The starting design is a nanobody that sits against a largely helical face of the bacterial large ribosomal subunit protein uL22, with CDR2 on the helices and CDR3 beside a short loop.

Target sequence: MEAKAKFTYIRQSPRKLRLVVDLVRGKGVQEALDCLKFQRKVGAVDVSKLIRSAVANALQKGGARADRLFVKTIMVDQAAIMKRFMPRAKGSASSIQKKLSHMTVVLDERI

Starting nanobody: EVQLVESGGGLVQAGGSLRLSCVASGITSSLKYMAWYRQPPGNERDWVATILNEYLYYADSVKGRFTVSRDNAKNTLYLQMNSLEPEDTATYYCWDHRSRIWGQGTLVTVSS

This is the structural model for those sequences.
């Protein structure tokens, strides 16, 4: 039984989020959440919320053994780039780009 | 052997409150991985709420109205049900994920 969750347009760069998701890929859900609880990285909260959302989805389907759920797949994709402009002298402006992210998690049940 | 015994069910008017208890014996966990399910008359068993260690999860239909708690000293899991509606009428079951044991259930009837 698989359960999914996706968060879009997260205001963290894909590179920073990938460092966090690599820590939890393949782990049991409880182990992953415990690991994330003690992480100081900014994206740890987002990843924790994503995993908990997927757990709730698995529980809604019924019959899931929550203690046997694990992070089967977790991915970070680049979303749209957030563009910002800073005024400069003589009426010119420059563009500042900040990457946004999409995260997808798939949980499954170990046999 | 693990046994789960639910209690606290009964007849209550819509808008009322009840607190269900699930007493565990034959300890297999410190009530770390427990859940509440319910079976409405003539329907399949539905998930209500789950506690996984420190994390609480609720079905959308009961969020904000139901609260799960536990008292490890009494080996008891609780379900506080507020703002009850007729659709909450069901037999409520306690479930232990690790031992895979169901309780025998307690009937809750909510009248309009």
């Amino acid at each position: 039984m698989e359960a999914k969750a996706k968060f879009t347009y997260i205001r963290q760069s894909p590179r920073k989020l990938r460092l966090v998701v690599d820590l939890v890929r393949g782990k049991g859900v409880q182990e992953a959440l415990d690991c994330l609880k003690f992480q100081r990285k900014v994206g740890a909260v987002d990843v924790s919320k994503l995993i908990r959302s997927a757990v709730a989805n698995a529980l809604q389907k019924g019959g899931a053994r929550a203690d046997r759920l694990f992070v089967k797949t977790i991915m970070v994709d680049q979303a749209a780039i957030m563009k910002r402009f800073m005024p400069r002298a003589k009426g010119s402006a420059s563009s500042i780009q900040k990457k946004l992210s999409h995260m997808t998690v798939v949980l499954d049940e170990r046999i | 052997e693990v046994q789960l015994v639910e209690s606290g069910g009964g007849l209550v008017q819509a808008g009322g409150s009840l607190r269900l208890s699930c007493v565990a014996s034959g300890i297999t966990s410190s009530l770390k991985y427990m859940a509440w399910y319910r079976q409405p008359p003539g329907n399949e068993r539905d998930w209500v709420a789950t506690i996984l260690n420190e994390y609480l999860y609720y079905a959308d239909s009961v969020k904000g109205r139901f609260t799960v708690s536990r008292d490890n000293a009494k080996n008891t899991l609780y379900l506080q049900m507020n703002s009850l509606e007729p659709e909450d009428t069901a037999t409520y079951y306690c479930w232990d994920h690790r031992s895979r044991i169901w309780g025998q259930g307690t009937l809750v009837t909510v009248s309009s």

Residues are numbered sequentially along each chain, not by an antibody scheme. The binder's Trp47, Thr50 and Tyr57 gather around target Leu59. Binder Tyr55 rests on target Leu33 and Arg52, and binder Glu54 pairs with target Lys37. In CDR3, His97 hydrogen-bonds to target Arg65 and Ala66, while binder Arg100 lies close to that same arginine. All structures and binding outcomes here are computer predictions, not measurements. Each round is compared with the best design so far, called the parent sequence.

Round 1 combines p.Asn53Val with p.Arg100Lys and is predicted to be neutral. In CDR2, valine settles against target Gln30, which the asparagine only brushed. In CDR3, lysine keeps a positive charge near target Arg65 and also approaches Arg68, so any repulsion probably persists. Neither swap is kept.

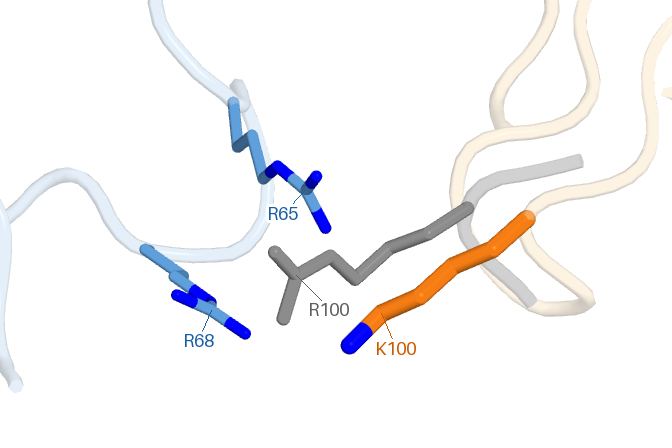
The p.Arg100Lys swap, with the old side chain in gray, the new one in orange and target Arg65 and Arg68 in blue. Throughout, dashed lines are the polar contacts of just the one model drawn; some don't hold up in repeat predictions, and the text doesn't count them.

In round 2, p.Arg98Thr and p.Arg100Gly are together predicted to be neutral. Glycine removes the like charge beside target Arg65, along with most of that side chain's packing. Binder Thr98 gains a backbone hydrogen bond to this arginine, and binder Trp95 comes against it. Gains and losses may cancel, and the parent sequence stands.

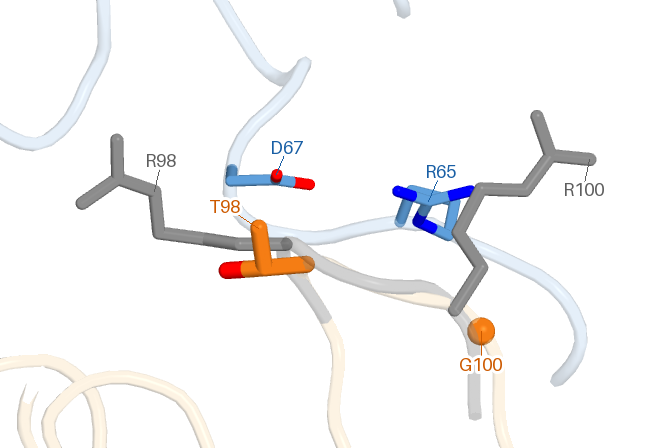
The p.Arg98Thr and p.Arg100Gly swaps near target Arg65 and Asp67.

Round 3 tries p.Arg100Glu, which is predicted to be strongly beneficial. The glutamate makes little direct contact with target Arg65, but replacing a positive charge with a negative one plausibly turns repulsion into attraction. Binder Asn53 also gains a hydrogen bond to target Gln30, and binder Tyr55 now leans on that glutamine. This variant becomes the parent sequence.

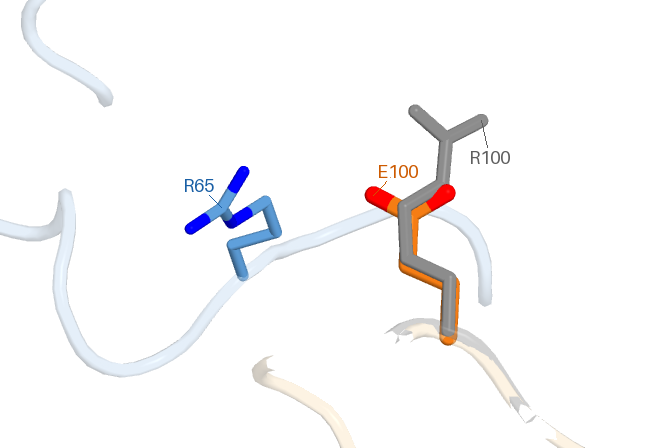
The p.Arg100Glu swap beside target Arg65, with the old binder laid onto the new pose.

The swap in round 4, p.His97Gln, is predicted to be strongly deleterious. Glutamine stays against target Arg65 but trades the histidine's hydrogen bond there for one to the target's Ala66 backbone. Farther away, binder Trp47 loses target Ala56, and binder Asn53 loses its bond to target Gln30. The local exchange does not explain so large a drop, and the swap is not kept.

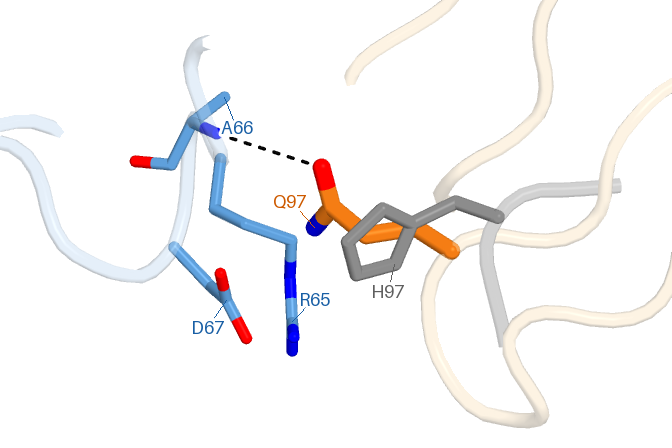
The p.His97Gln swap with target Arg65, Ala66 and Asp67.

Round 5 pairs p.Asn53Gly with p.Tyr57Phe and is predicted to be beneficial. Glycine gives up the hydrogen bond to target Gln30. Phenylalanine keeps the tyrosine's contacts with target Arg52, Val55 and Leu59, suggesting that this largely nonpolar patch has no need of a hydroxyl. Binder Tyr55 gains packing and a hydrogen bond at target Asp34, while binder Glu54 stops resting on target Lys37. Both swaps enter the parent sequence, and neither can be credited alone.

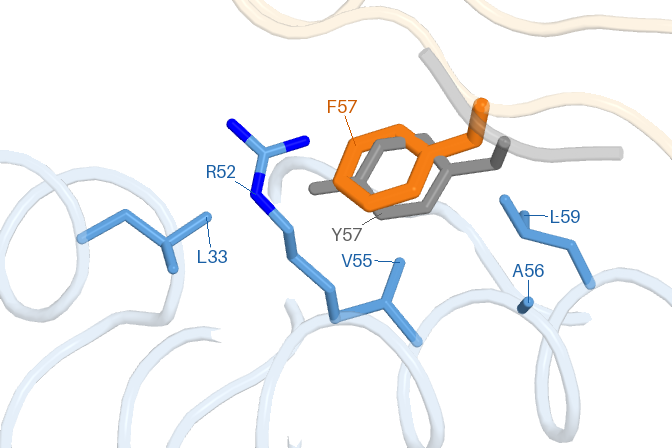
The p.Tyr57Phe swap among target Leu33, Arg52, Val55, Ala56 and Leu59.

For round 6, p.Tyr55Thr with p.Phe57Leu is predicted to be deleterious. The tyrosine spans target Gln30, Leu33, Asp34 and Arg52 and hydrogen-bonds to Asp34, whereas the short threonine scarcely reaches this surface. Leucine retains target Arg52 and Val55 but loses Leu59. A new bond from binder Tyr37 to the target's Leu59 backbone apparently cannot make up for the two lost rings.

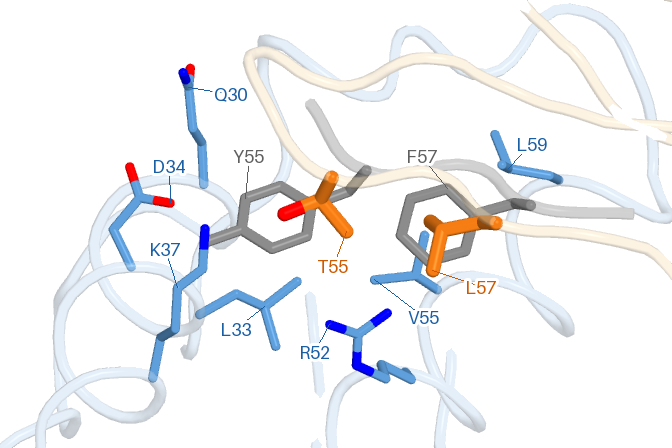
The p.Tyr55Thr and p.Phe57Leu swaps facing target Leu33, Asp34, Arg52, Val55 and Leu59.

Round 7 introduces p.Tyr55Asn and p.Phe57Asp, a pair predicted to be strongly deleterious. No reliable pose emerges, so the new contacts are unknown. Both aromatic rings are gone, and burying a carboxylate against target Val55 and Leu59 would probably be costly.

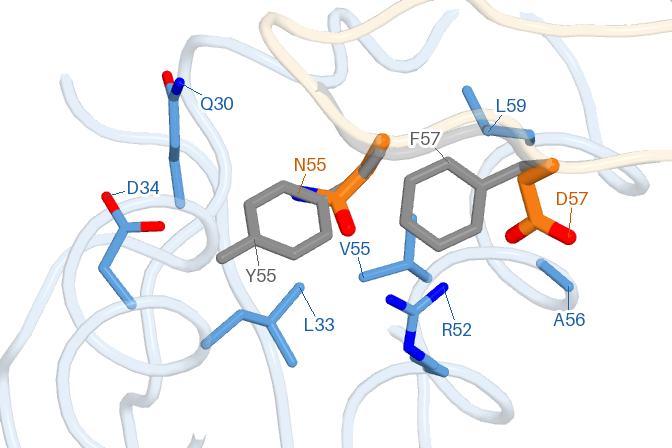
The p.Tyr55Asn and p.Phe57Asp swaps laid onto the earlier design's pose, near target Asp34, Arg52, Val55 and Leu59.

In round 8, p.Glu100Arg is predicted to be deleterious. In the current parent sequence, Glu100 forms a salt bridge with target Arg65, and arginine puts a like charge back in its place. It gains a salt bridge to target Glu109 and a hydrogen bond to the target's Gly63 backbone, while binder Leu52 loses target Gln30. Complementing the nearby arginine seems to matter more than these new bonds.

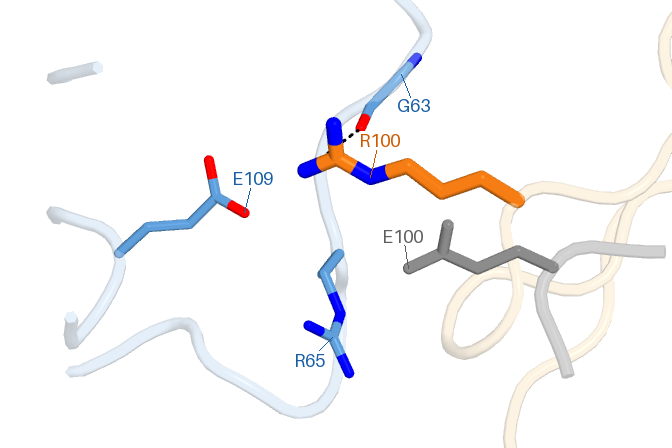
The p.Glu100Arg swap with target Gly63, Arg65 and Glu109.

Round 9 makes the CDR2 swap p.Leu52Tyr, predicted to be strongly deleterious. Leucine fits among target Gln30, Ala66 and Asp67. Tyrosine keeps the first two, loses the third, reaches target Val29 and bonds to the Ala66 backbone. The ring may be too bulky here, although the contacts alone do not account for the penalty.

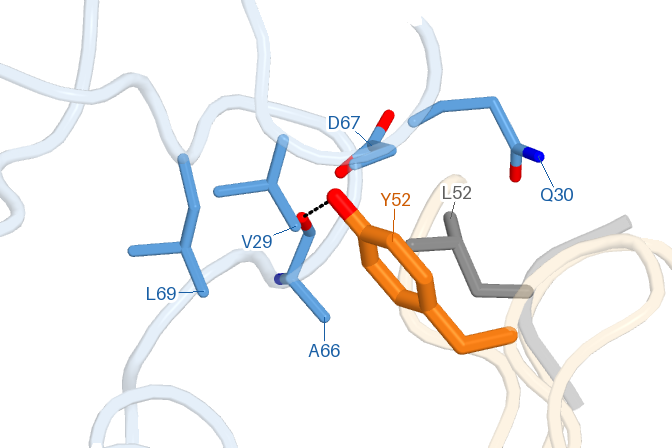
The p.Leu52Tyr swap among target Val29, Gln30, Ala66 and Asp67.

Together, p.Phe57Met and p.Glu100Asp in round 10 are predicted to be strongly deleterious. The binder can no longer be placed with confidence. Methionine replaces a flat ring with a flexible chain, and the shorter aspartate may reach target Arg65 less easily. Either swap could be responsible, conservative though both look.

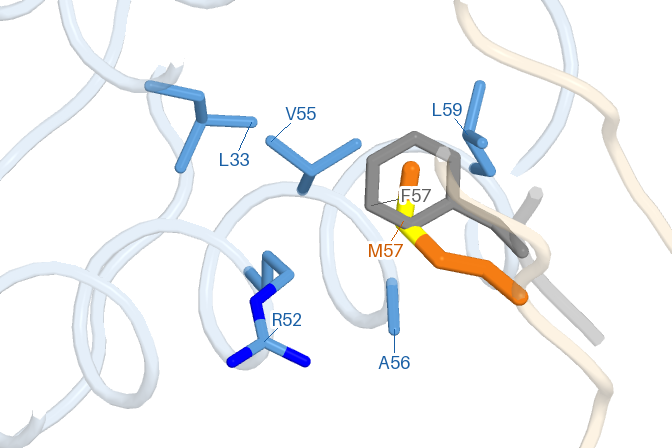
The p.Phe57Met swap near target Arg52, Val55 and Leu59.

Round 11, with p.Tyr55Ser and p.Phe57Asn, is predicted to be strongly deleterious. The pose is too uncertain to read, but two small polar side chains presumably cannot cover the helical surface that the rings occupy.

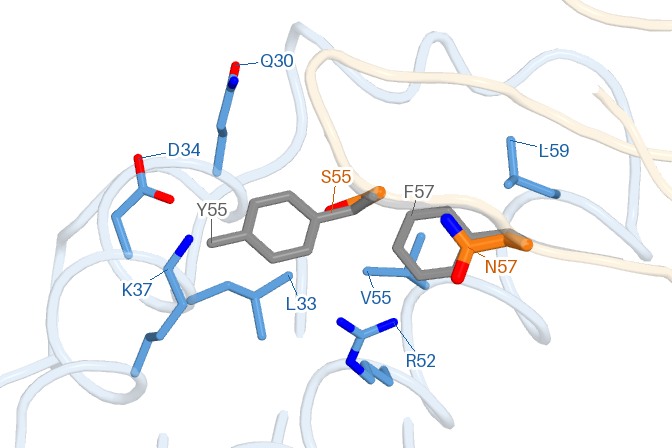
The p.Tyr55Ser and p.Phe57Asn swaps laid onto the earlier design's pose, near target Leu33, Asp34, Arg52 and Leu59.

In round 12, p.Leu56Gly with p.Phe57Thr is predicted to be strongly deleterious, and no dependable pose results. Binder Leu56 has no lasting target contact, but glycine could loosen the backbone there. Threonine also offers far less surface than phenylalanine to target Val55 and Leu59.

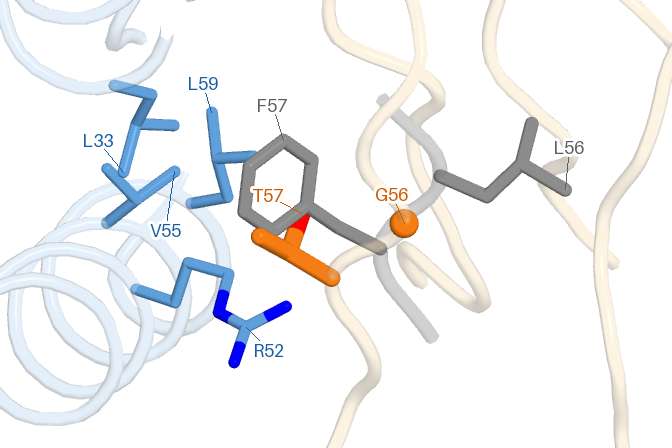
The p.Leu56Gly and p.Phe57Thr swaps with target Leu33, Arg52, Val55 and Leu59.

Round 13 joins p.Phe57Ala to p.Glu100Lys, and the combination is predicted to be strongly deleterious. Without a trustworthy pose, the explanation rests on chemistry: alanine strips the ring from the nonpolar patch, while lysine would bring positive charge back toward target Arg65.

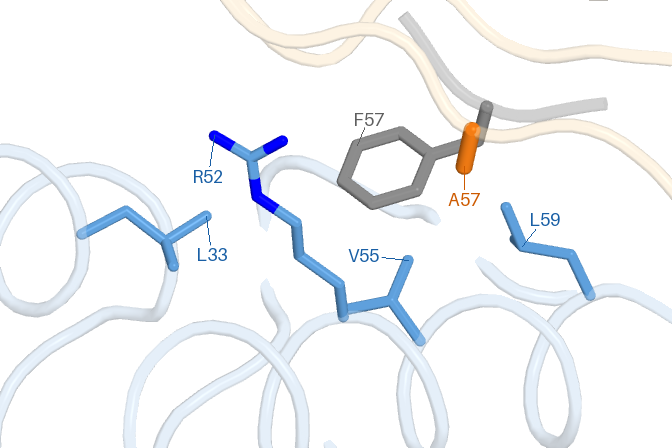
The p.Phe57Ala swap opposite target Arg52, Val55 and Leu59.

The single swap of round 14, p.Glu100Tyr, is predicted to be deleterious. Tyrosine still lies against target Arg65 but cannot form the salt bridge. Since packing survives, the glutamate's advantage probably comes from its charge.

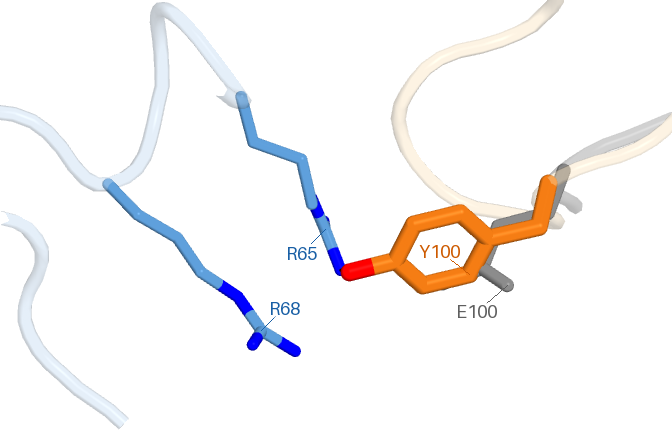
The p.Glu100Tyr swap beside target Arg65 and Arg68.

Round 15 tests p.Tyr55Asp with p.Leu56Arg and is predicted to be strongly deleterious. Aspartate keeps target Leu33 and forms a salt bridge with target Arg52, but gives up the tyrosine's contacts with Gln30 and Asp34. The new arginine finds no steady partner, and binder Leu52 loses target Asp67. One salt bridge appears to be a poor exchange for a ring that both packs and hydrogen-bonds.

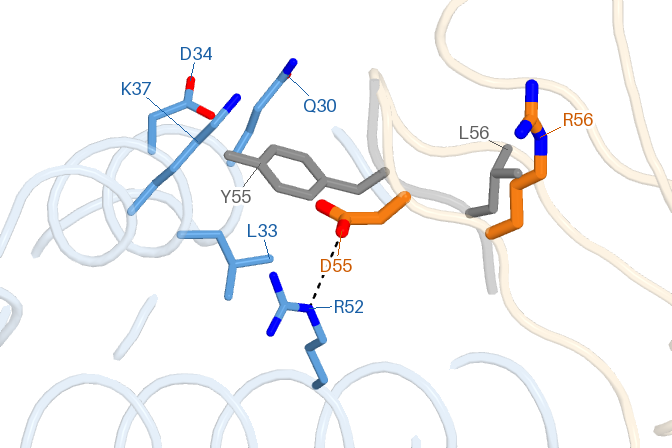
The p.Tyr55Asp and p.Leu56Arg swaps near target Gln30, Leu33, Asp34 and Arg52.

In round 16, p.His97Gln with p.Ser99Arg is predicted to be beneficial. Where histidine only rests on target Arg65, glutamine lies along Arg65, Ala66 and Asp67 and makes hydrogen bonds to the first two. Binder Trp95 gains contact with target Arg65, and the binder's Leu56 backbone bonds to target Arg52. Binder position 99 has no steady contact before or after. The contrast with round 4 may reflect the accompanying arginine, the swaps adopted in round 5, or both. The pair is carried forward.

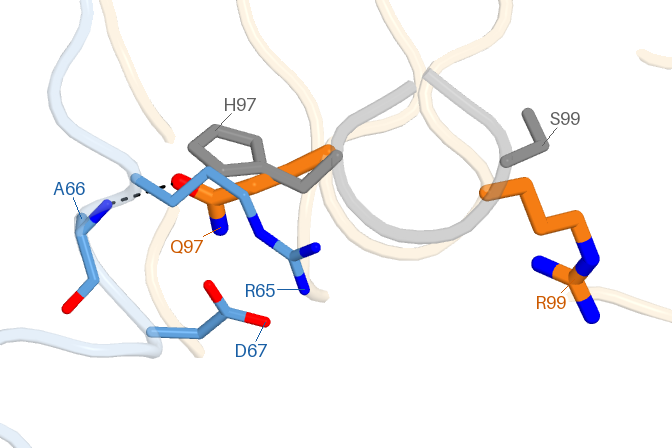
The p.His97Gln and p.Ser99Arg swaps with target Arg65, Ala66 and Asp67.

The best design overall carries p.Asn53Gly, p.Tyr57Phe, p.His97Gln, p.Ser99Arg and p.Arg100Glu. Its interface is modelled with confidence, and it is predicted to bind far better than the starting nanobody.

Final sequence: EVQLVESGGGLVQAGGSLRLSCVASGITSSLKYMAWYRQPPGNERDWVATILGEYLFYADSVKGRFTVSRDNAKNTLYLQMNSLEPEDTATYYCWDQRREIWGQGTLVTVSS

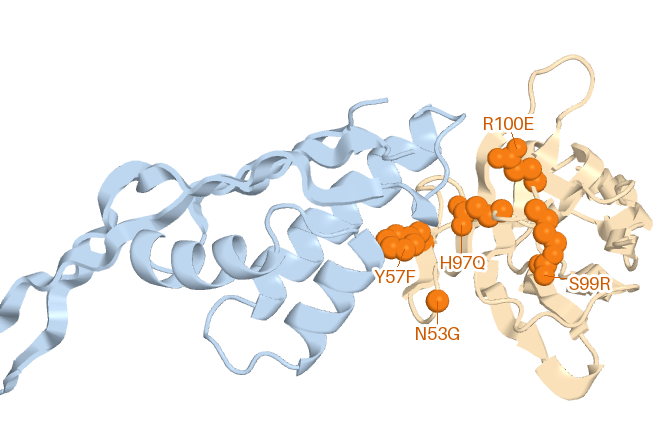
The whole final complex, with the target in pale blue, the binder in pale orange and side chains that differ from the start as orange spheres.

Against the helices of this target, the predictions favor two aromatic side chains in CDR2. Binder Tyr55 covers target Leu33 and hydrogen-bonds to Asp34, while binder Phe57 covers target Arg52, Val55 and Leu59. The binder's Trp47 and Thr50 share the latter patch, though neither is varied. At binder position 52, leucine is preferred to the larger tyrosine.

In CDR3, the clearest predicted preference is for glutamate at position 100, which in the final model forms salt bridges with target Arg65 and Arg68, alongside a bridge from binder Arg98 to target Asp67. Binder Gln97 can line this same stretch, but is favored only in the company of the other final swaps. The predictions argue against giving up the negative charge at binder position 100 and against small or polar replacements for the CDR2 rings. Every variant lacking one of those rings fares worse, although each also carries a second swap.